# Mutating a nanobody against a Microbacteriaceae nucleotidyl transferase domain protein

The target is a polymerase nucleotidyl transferase domain-containing protein from Microbacteriaceae, possibly just one domain of it. The binder is a 121-residue nanobody.

Target sequence: MSTTAQQASAPRPPGRGETLDVVVARAGDLRRALAPLGARSISVFGSVARRSERPDSDVDLLVDLEADVGLFALLRMQGIAQEILGMSVDLVPRADVKADIAKSIAKDEIRL

Starting nanobody: EVQLVESGGGLVQAGGSLRLSCAASGRTILLNSMGWFRQAPGKERTFVARINWDGTITYYADSVKGRFTISRDNAKNTVYLQMNSLKPEDTAIYYCAAKAFFTGSGKWDYWGQGTQVTVSS

Folding the sequences together gives this model.
């Protein structure tokens, strides 16, 4: 008999294309939790914003940061966002975005 | 720069088990999610399992849920795939993959060379 450890903390993913609705519904919680850590604004982009995500896709969040936000604060922000959403998050500082990703973001970014 | 090297593949009877390992080396502090994909003969590479950076969230393809377990040991920069109750349809080349932190690419940035798993009836 197989025993797996994936129980308790793994929420059911929303249906195809519905992840954006979940993220938007939690936008206030995200803003309230991340602002004290230095997030001036939060957006969603990528496959979730386009409603083309697979059920196992990361939620791509873009953040504009206050000065002097360090690596540990960024990792903490990512963990908190993940706890709030119940989904895997890829948190990306706008200042660190490479040119080709910036073009894609310009097409699909949604401010939360 | 990150390199991924898979190990643990081989031939196993149906109903058996294998444990795959994927060792990451190089600038491993840059790694966020890690995962496993597989490619059966004549088919596209498909998702098997993934695990987030701190190990708290896992995802599995429906075809392996309940039989396979992904885990990671960040002290060793290694991700594992425990494969139980193996079936002939699990026969494939298994690839380890990793995503970098903070890129926003939406893609798996690093790939191993693959390890063959063959499940005989």
């Amino acid at each position: 008999m197989s025993t797996t450890a994936q129980q308790a903390s793994a929420p059911r993913p929303p249906g195809r294309g519905e992840t954006l609705d979940v993220v938007v519904a939690r936008a206030g919680d995200l803003r309230r939790a991340l602002a004290p850590l230095g997030a001036r604004s939060i957006s969603v982009f990528g496959s979730v914003a386009r409603r083309s995500e697979r059920p196992d896709s990361d939620v791509d969040l873009l953040v504009d940061l206050e000065a002097d936000v360090g690596l540990f604060a960024l990792l903490r922000m990512q963990g908190i966002a993940q706890e709030i959403l119940g989904m895997s998050v890829d948190l990306v500082p706008r200042a660190d975005v490479k040119a080709d990703i910036a073009k894609s973001i310009a097409k699909d970014e949604i401010r939360l | 720069e990150v390199q991924l090297v898979e190990s643990g593949g081989g031939l196993v009877q149906a109903g058996g088990s294998l444990r795959l390992s994927c060792a990451a080396s190089g600038r491993t502090i840059l790694l966020n999610s890690m995962g496993w994909f597989r490619q059966a003969p004549g088919k596209e590479r498909t998702f098997v399992a993934r695990i987030n950076w701190d190990g708290t969230i896992t995802y599995y393809a429906d075809s392996v849920k309940g039989r396979f377990t992904i885990s990671r040991d960040n002290a060793k920069n290694t991700v594992y795939l425990q494969m139980n109750s193996l079936k002939p349809e699990d026969t494939a080349i298994y690839y380890c993959a990793a995503k970098a932190f903070f890129t926003g690419s939406g893609k798996w940035d690093y790939w191993g060379q693959g390890t063959q798993v063959t499940v005989s009836s």

The site includes a helical face (Leu71 to Gln82), a strand (Val89 to Pro93) with the loop leading into it, and an acidic loop (Pro55 to Asp58). Numbering is sequential along each chain, not by an antibody scheme.

Every structure and outcome here is computed, with no assay behind it. Each mutant is compared with the reference, the best design so far.

## N32T + R50K

The binder's Asn32, in CDR1, only grazes the target's Gln78, Val89 and Asp90. Arg50, in CDR2, forms a salt bridge with target Asp58 and hydrogen-bonds to the backbone of Asp56 and Ser57.

The pair is predicted to destabilize the complex severely, and the mutant cannot be placed reliably. Lysine keeps the charge but may miss the hydrogen bonds of arginine's branched tip, though Thr32 could also be responsible.

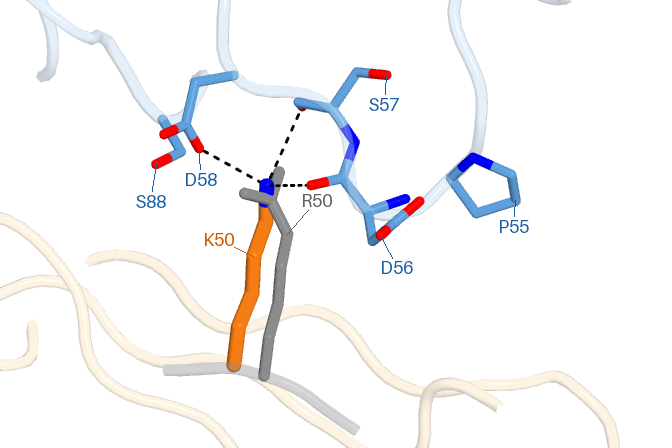
R50K near target Asp56, Ser57 and Asp58, with the old side chain gray, the new one orange and target residues blue. Only one of the repeated predictions is pictured each time, with dashes for its possible hydrogen bonds; the text goes by what most predictions agree on, which may be fewer bonds.

## F102Y

Phe102, in the binder's CDR3, rests against the target's Leu71, Leu74 and Pro93. With tyrosine there, the mutant is a poorer predicted binder, and its position is uncertain. The added hydroxyl probably suits these nonpolar surroundings badly.

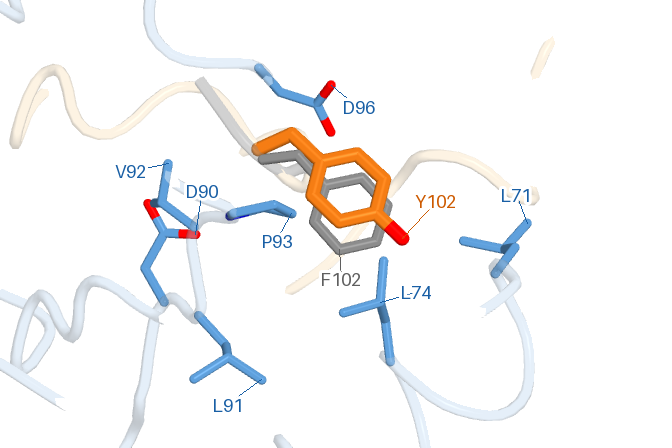
F102Y with target Leu71, Leu74 and Pro93.

## I57G

The binder's Ile57, in CDR2, lies against target Met87. Glycine is predicted to weaken binding and leaves no dependable model of the complex. Removing the side chain presumably gives up the hydrophobic contact and may loosen the backbone too.

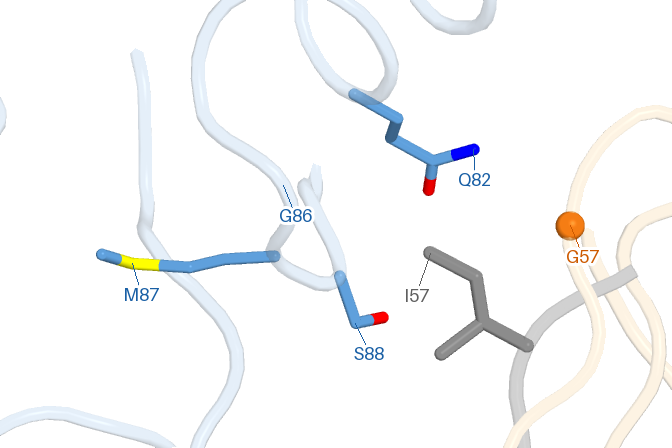
I57G beside target Met87 and Ser88.

## G104N

Gly104, in CDR3, brushes the target's Phe45, Asp90, Val92 and Ile101. The asparagine mutant scores below the reference, with no settled binding geometry. There may be little room here, or the loop may need a backbone conformation that comes most easily to glycine.

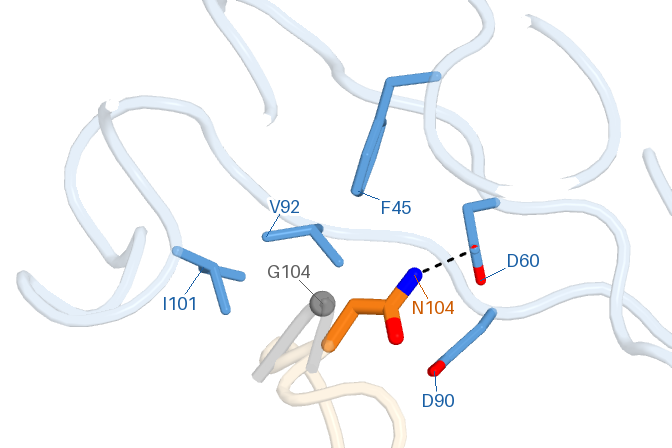
G104N among target Phe45, Asp90, Val92 and Ile101.

## F101D + F102G

The binder's Phe101 leans on target Leu75 and Gln78, while Phe102 covers Leu71, Leu74 and Pro93. Replacing both is predicted to be highly damaging, and no trustworthy arrangement emerges. Two aromatic rings disappear and a negative charge arrives near target Asp90. Either could hurt, and this mutant cannot separate them.

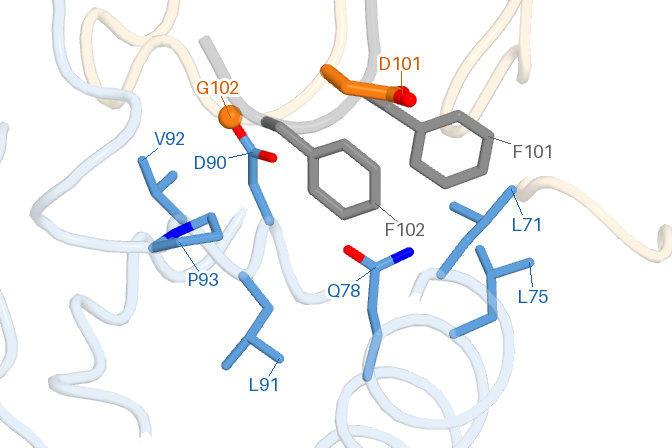
F101D + F102G laid onto the reference pose, near target Leu71, Leu75, Gln78 and Pro93.

## N32H + F101S

The binder's Asn32 has only glancing contact with target Gln78, Val89 and Asp90, and Phe101 sits against Leu75 and Gln78.

This combination is predicted to strengthen binding greatly. It becomes the reference, so both mutations carry forward.

His32 nestles against target Val89 and hydrogen-bonds to its backbone, while Ser101 just skims Gln78 and Asp90. CDR2 adjusts as well: Asn52 gains a hydrogen bond to target Ser88, Asp54 gains one to Gln82, and Ile57 now meets Ser88. Arg50 loses its bond to the Ser57 backbone, and Tyr59 leaves Ser88.

Histidine may anchor the nanobody on the strand while the smaller serine lets it settle closer. Neither mutation is tested alone, so the credit belongs to the pair.

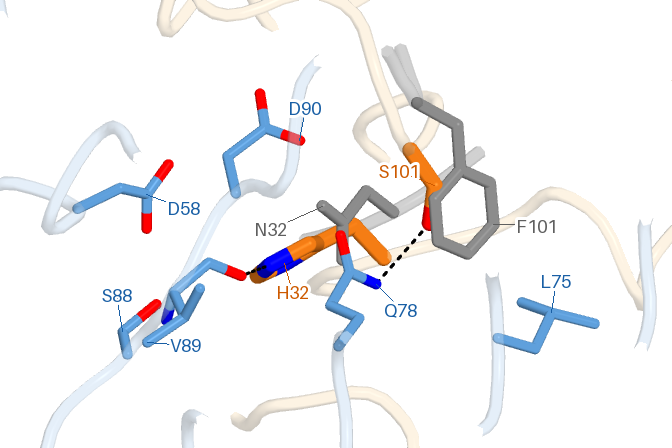
N32H + F101S with target Leu75, Gln78, Val89 and Asp90.

## F102V

In the new reference, the binder's Phe102 contacts target Leu71, Leu74, Leu75 and Gln78, and its backbone hydrogen-bonds to Asp90. Valine scores far below it, without a reliable placement. Although hydrophobic, valine is probably too short to span the same surface.

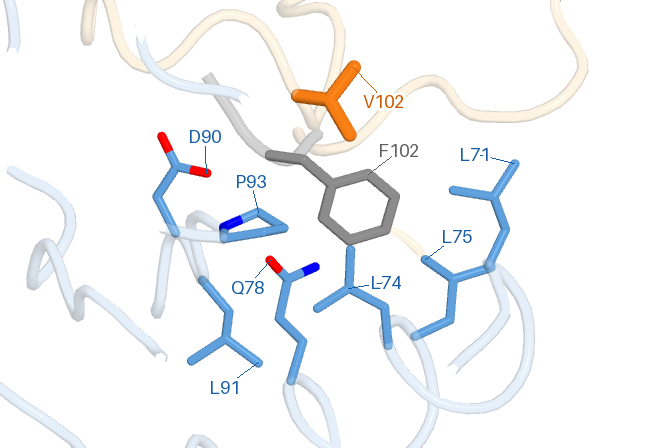
F102V facing target Leu71, Leu74, Leu75 and Gln78.

## S101D + F102L

The binder's Ser101 lightly touches target Gln78 and Asp90, and Phe102 occupies the leucine patch. The double mutant is a much poorer predicted binder, and its contacts cannot be assigned. Repulsion between Asp101 and target Asp90 is plausible, but losing the ring might be enough by itself.

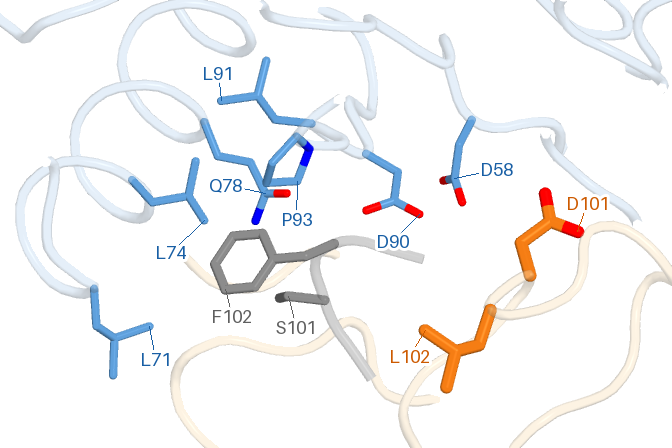
S101D + F102L laid onto the reference pose, with target Leu71, Leu74, Gln78 and Asp90.

## H32R + F102Y

The binder's His32 holds the backbone of target Val89, and Phe102 lies on the helical leucines. Changing both is predicted to weaken binding sharply, leaving the docking unresolved. Tyrosine was already unfavorable in the starting design, and arginine may be too long to reproduce histidine's hydrogen bond. Their shares of the loss are unknown.

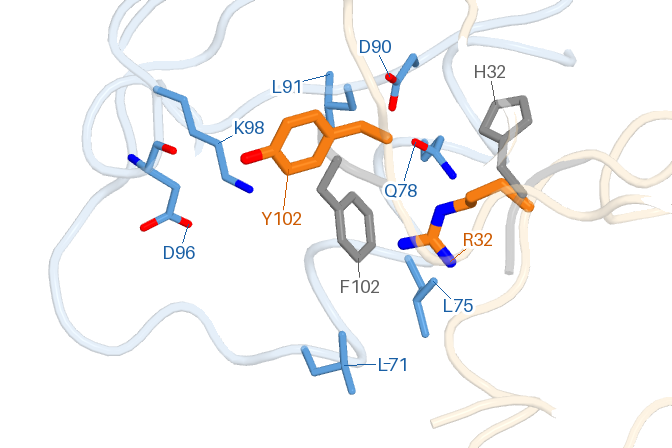
H32R + F102Y laid onto the reference pose, near target Leu71, Leu75, Gln78 and Asp90.

## H32M + S33D

Next to His32 and its bond to target Val89, the binder's Ser33 makes only faint contact with Ser88. This pair is predicted to destabilize the complex.

Met32 finds no lasting partner, and Asp33 sits close to the like-charged target Asp58. The Asn52 and Asp54 hydrogen bonds disappear, as does the contact of binder Leu30 with target Leu71. Leu31 and Trp53 now reach target Leu75, and Tyr59 returns to Ser88, evidently without making up the difference. A lost backbone anchor and charge repulsion are both reasonable explanations.

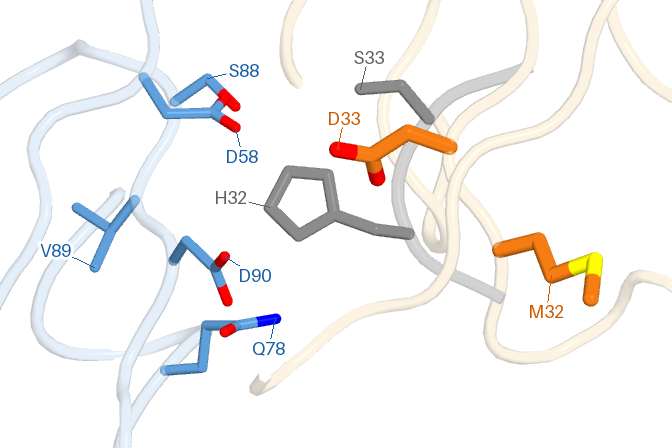
H32M + S33D with target Asp58, Ser88 and Val89.

## W53S

The binder's Trp53, in CDR2, lies across Gln78, Gly79 and Gln82 of the target helix. Serine makes a poorer predicted binder.

Ser53 scarcely reaches Gln78. The Asn52 and Asp54 hydrogen bonds are lost, along with His32's packing against Val89, although Tyr59 picks up target Ser88 and Lys99 bonds to the Asp56 backbone. Glycine leaves a flat spot on a helix that suits a broad ring, and the tryptophan likely keeps its neighbors positioned too.

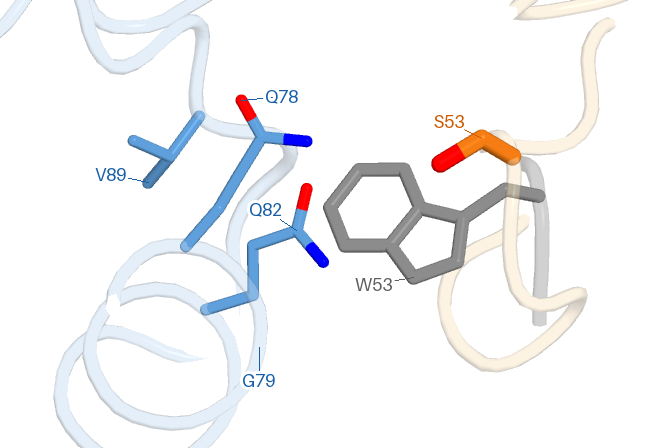
W53S opposite target Gln78, Gly79 and Gln82.

## F102L

Here the binder's Phe102, which contacts target Leu71, Leu74, Leu75 and Gln78, becomes leucine with Ser101 left alone. The mutation is predicted to be very damaging, and no convincing complex forms in the model. So leucine causes a large drop even without Asp101, which suggests that the ring's size and flat shape matter beyond hydrophobicity.

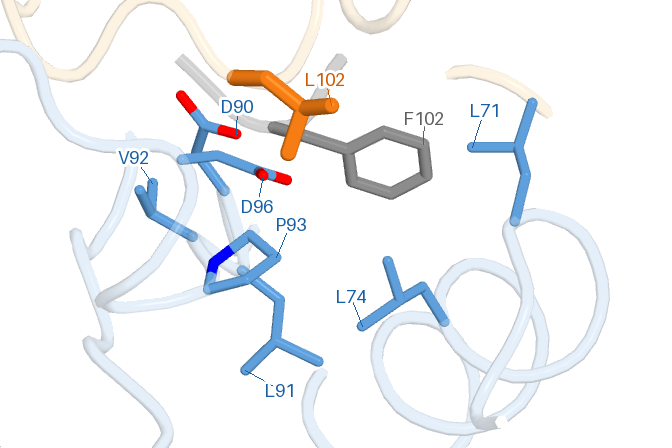
F102L near target Leu71, Leu74 and Pro93.

## W53N + F102N

Both binder aromatics become asparagine: Trp53, over target Gly79 and its flanking surface, and Phe102, on the leucine patch. The mutant scores below the reference.

It does keep a defined pose. Asn53 only brushes target Gln78 and Gln82. Asn102 touches Leu74, retains the backbone bond to Asp90, and hydrogen-bonds to Gln78 and the Leu91 backbone. Binder Leu30 loses target Leu71, and the Asn52 and Asp54 bonds vanish again.

Surprisingly, the drop is smaller than with valine or leucine at 102 alone. The new hydrogen bonds may partly replace the ring's packing, though the second mutation clouds that comparison.

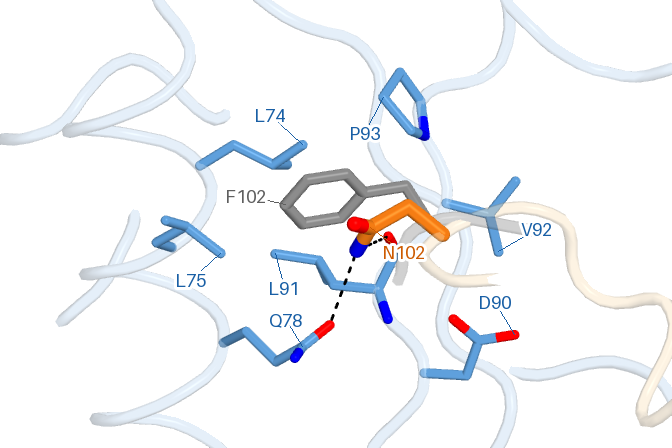
F102N with target Leu74, Gln78, Asp90 and Leu91.

## R50F + K99R

The binder's Arg50 and its CDR3 residue Lys99 each form a salt bridge with target Asp58. Arg50 also hydrogen-bonds to Ser88 and the Asp56 backbone.

Together, these mutations are predicted to destabilize the complex greatly, and its geometry becomes uncertain. Phenylalanine can supply neither the charge nor the side-chain hydrogen bonds, making it the likelier cause, but K99R is never tested alone.

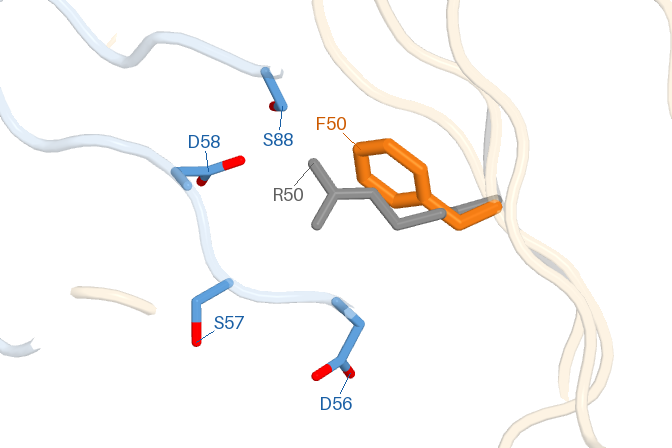
R50F laid onto the reference pose, beside target Asp56, Asp58 and Ser88.

## F102I

Isoleucine now replaces the binder's Phe102 against target Leu71, Leu74, Leu75 and Gln78. Predicted binding is much weaker, with no credible placement to inspect. As with valine and leucine, a branched aliphatic chain seems unable to cover the patch as the ring does.

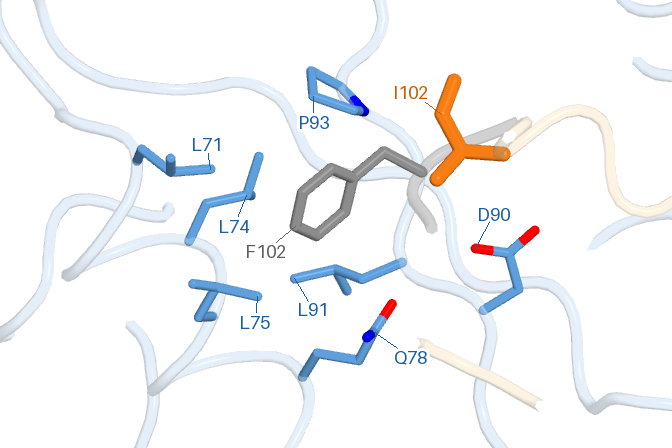
F102I laid onto the reference pose, facing target Leu71, Leu74, Leu75 and Gln78.

## A100L

The binder's Ala100, in CDR3, has no persistent contact with the target. Leucine is predicted to be advantageous, and this mutant becomes the reference.

Leu100 only grazes target Asp90, so direct contacts don't explain the gain. It might support the shape of CDR3, but that is a guess.

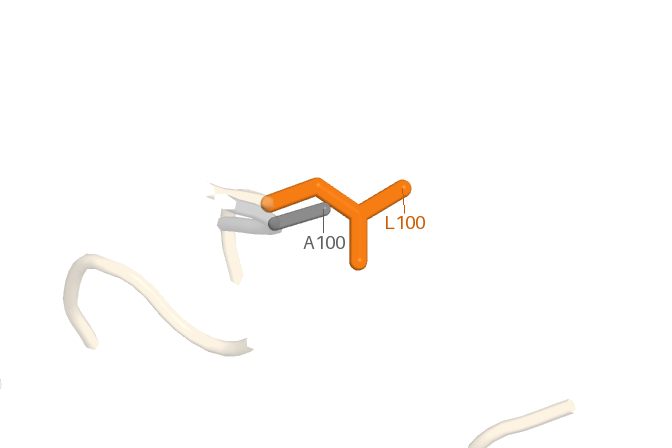
A100L, with no target residue close enough to be drawn.

## The final design and what the target wants

The best design is N32H + A100L + F101S. It scores far above the starting nanobody, and its interface is predicted with confidence.

Final sequence: EVQLVESGGGLVQAGGSLRLSCAASGRTILLHSMGWFRQAPGKERTFVARINWDGTITYYADSVKGRFTISRDNAKNTVYLQMNSLKPEDTAIYYCAAKLSFTGSGKWDYWGQGTQVTVSS

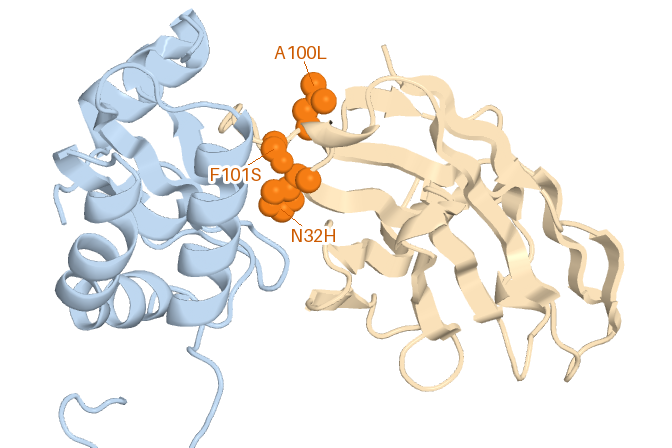
The final complex, with the target pale blue, the binder pale orange and side chains that differ from the start shown as orange spheres.

On the target helix, the predictions favor large aromatics. The binder's Phe102 covers Leu71, Leu74 and Leu75, where Ile29 and Leu30 add nonpolar contact, and no replacement tried matches it. Trp53 rests on Gln78 and Gln82, with Asn52, Asp54 and Thr56 hydrogen-bonding to Gln82.

Along the strand, they favor hydrogen bonding and a close fit. His32 bonds to the target's Val89 backbone and is favored together with the small Ser101, which bonds to Gln78 in the final model. The backbones of Phe102 and Gly104 engage target Asp90. Ile57 covers Met87 just before the strand, and leucine beats alanine at binder position 100 for unclear reasons.

At the acidic loop, they favor positive charge, with Arg50 and Lys99 both pairing with target Asp58.

The changes to avoid are tyrosine or an aliphatic residue at 102, shrinking Trp53 or Ile57, and asparagine at 104. Replacing Arg50 or His32, or putting aspartate at 33 or 101 near the target's own aspartates, also looks unfavorable, though that evidence comes only from double mutants.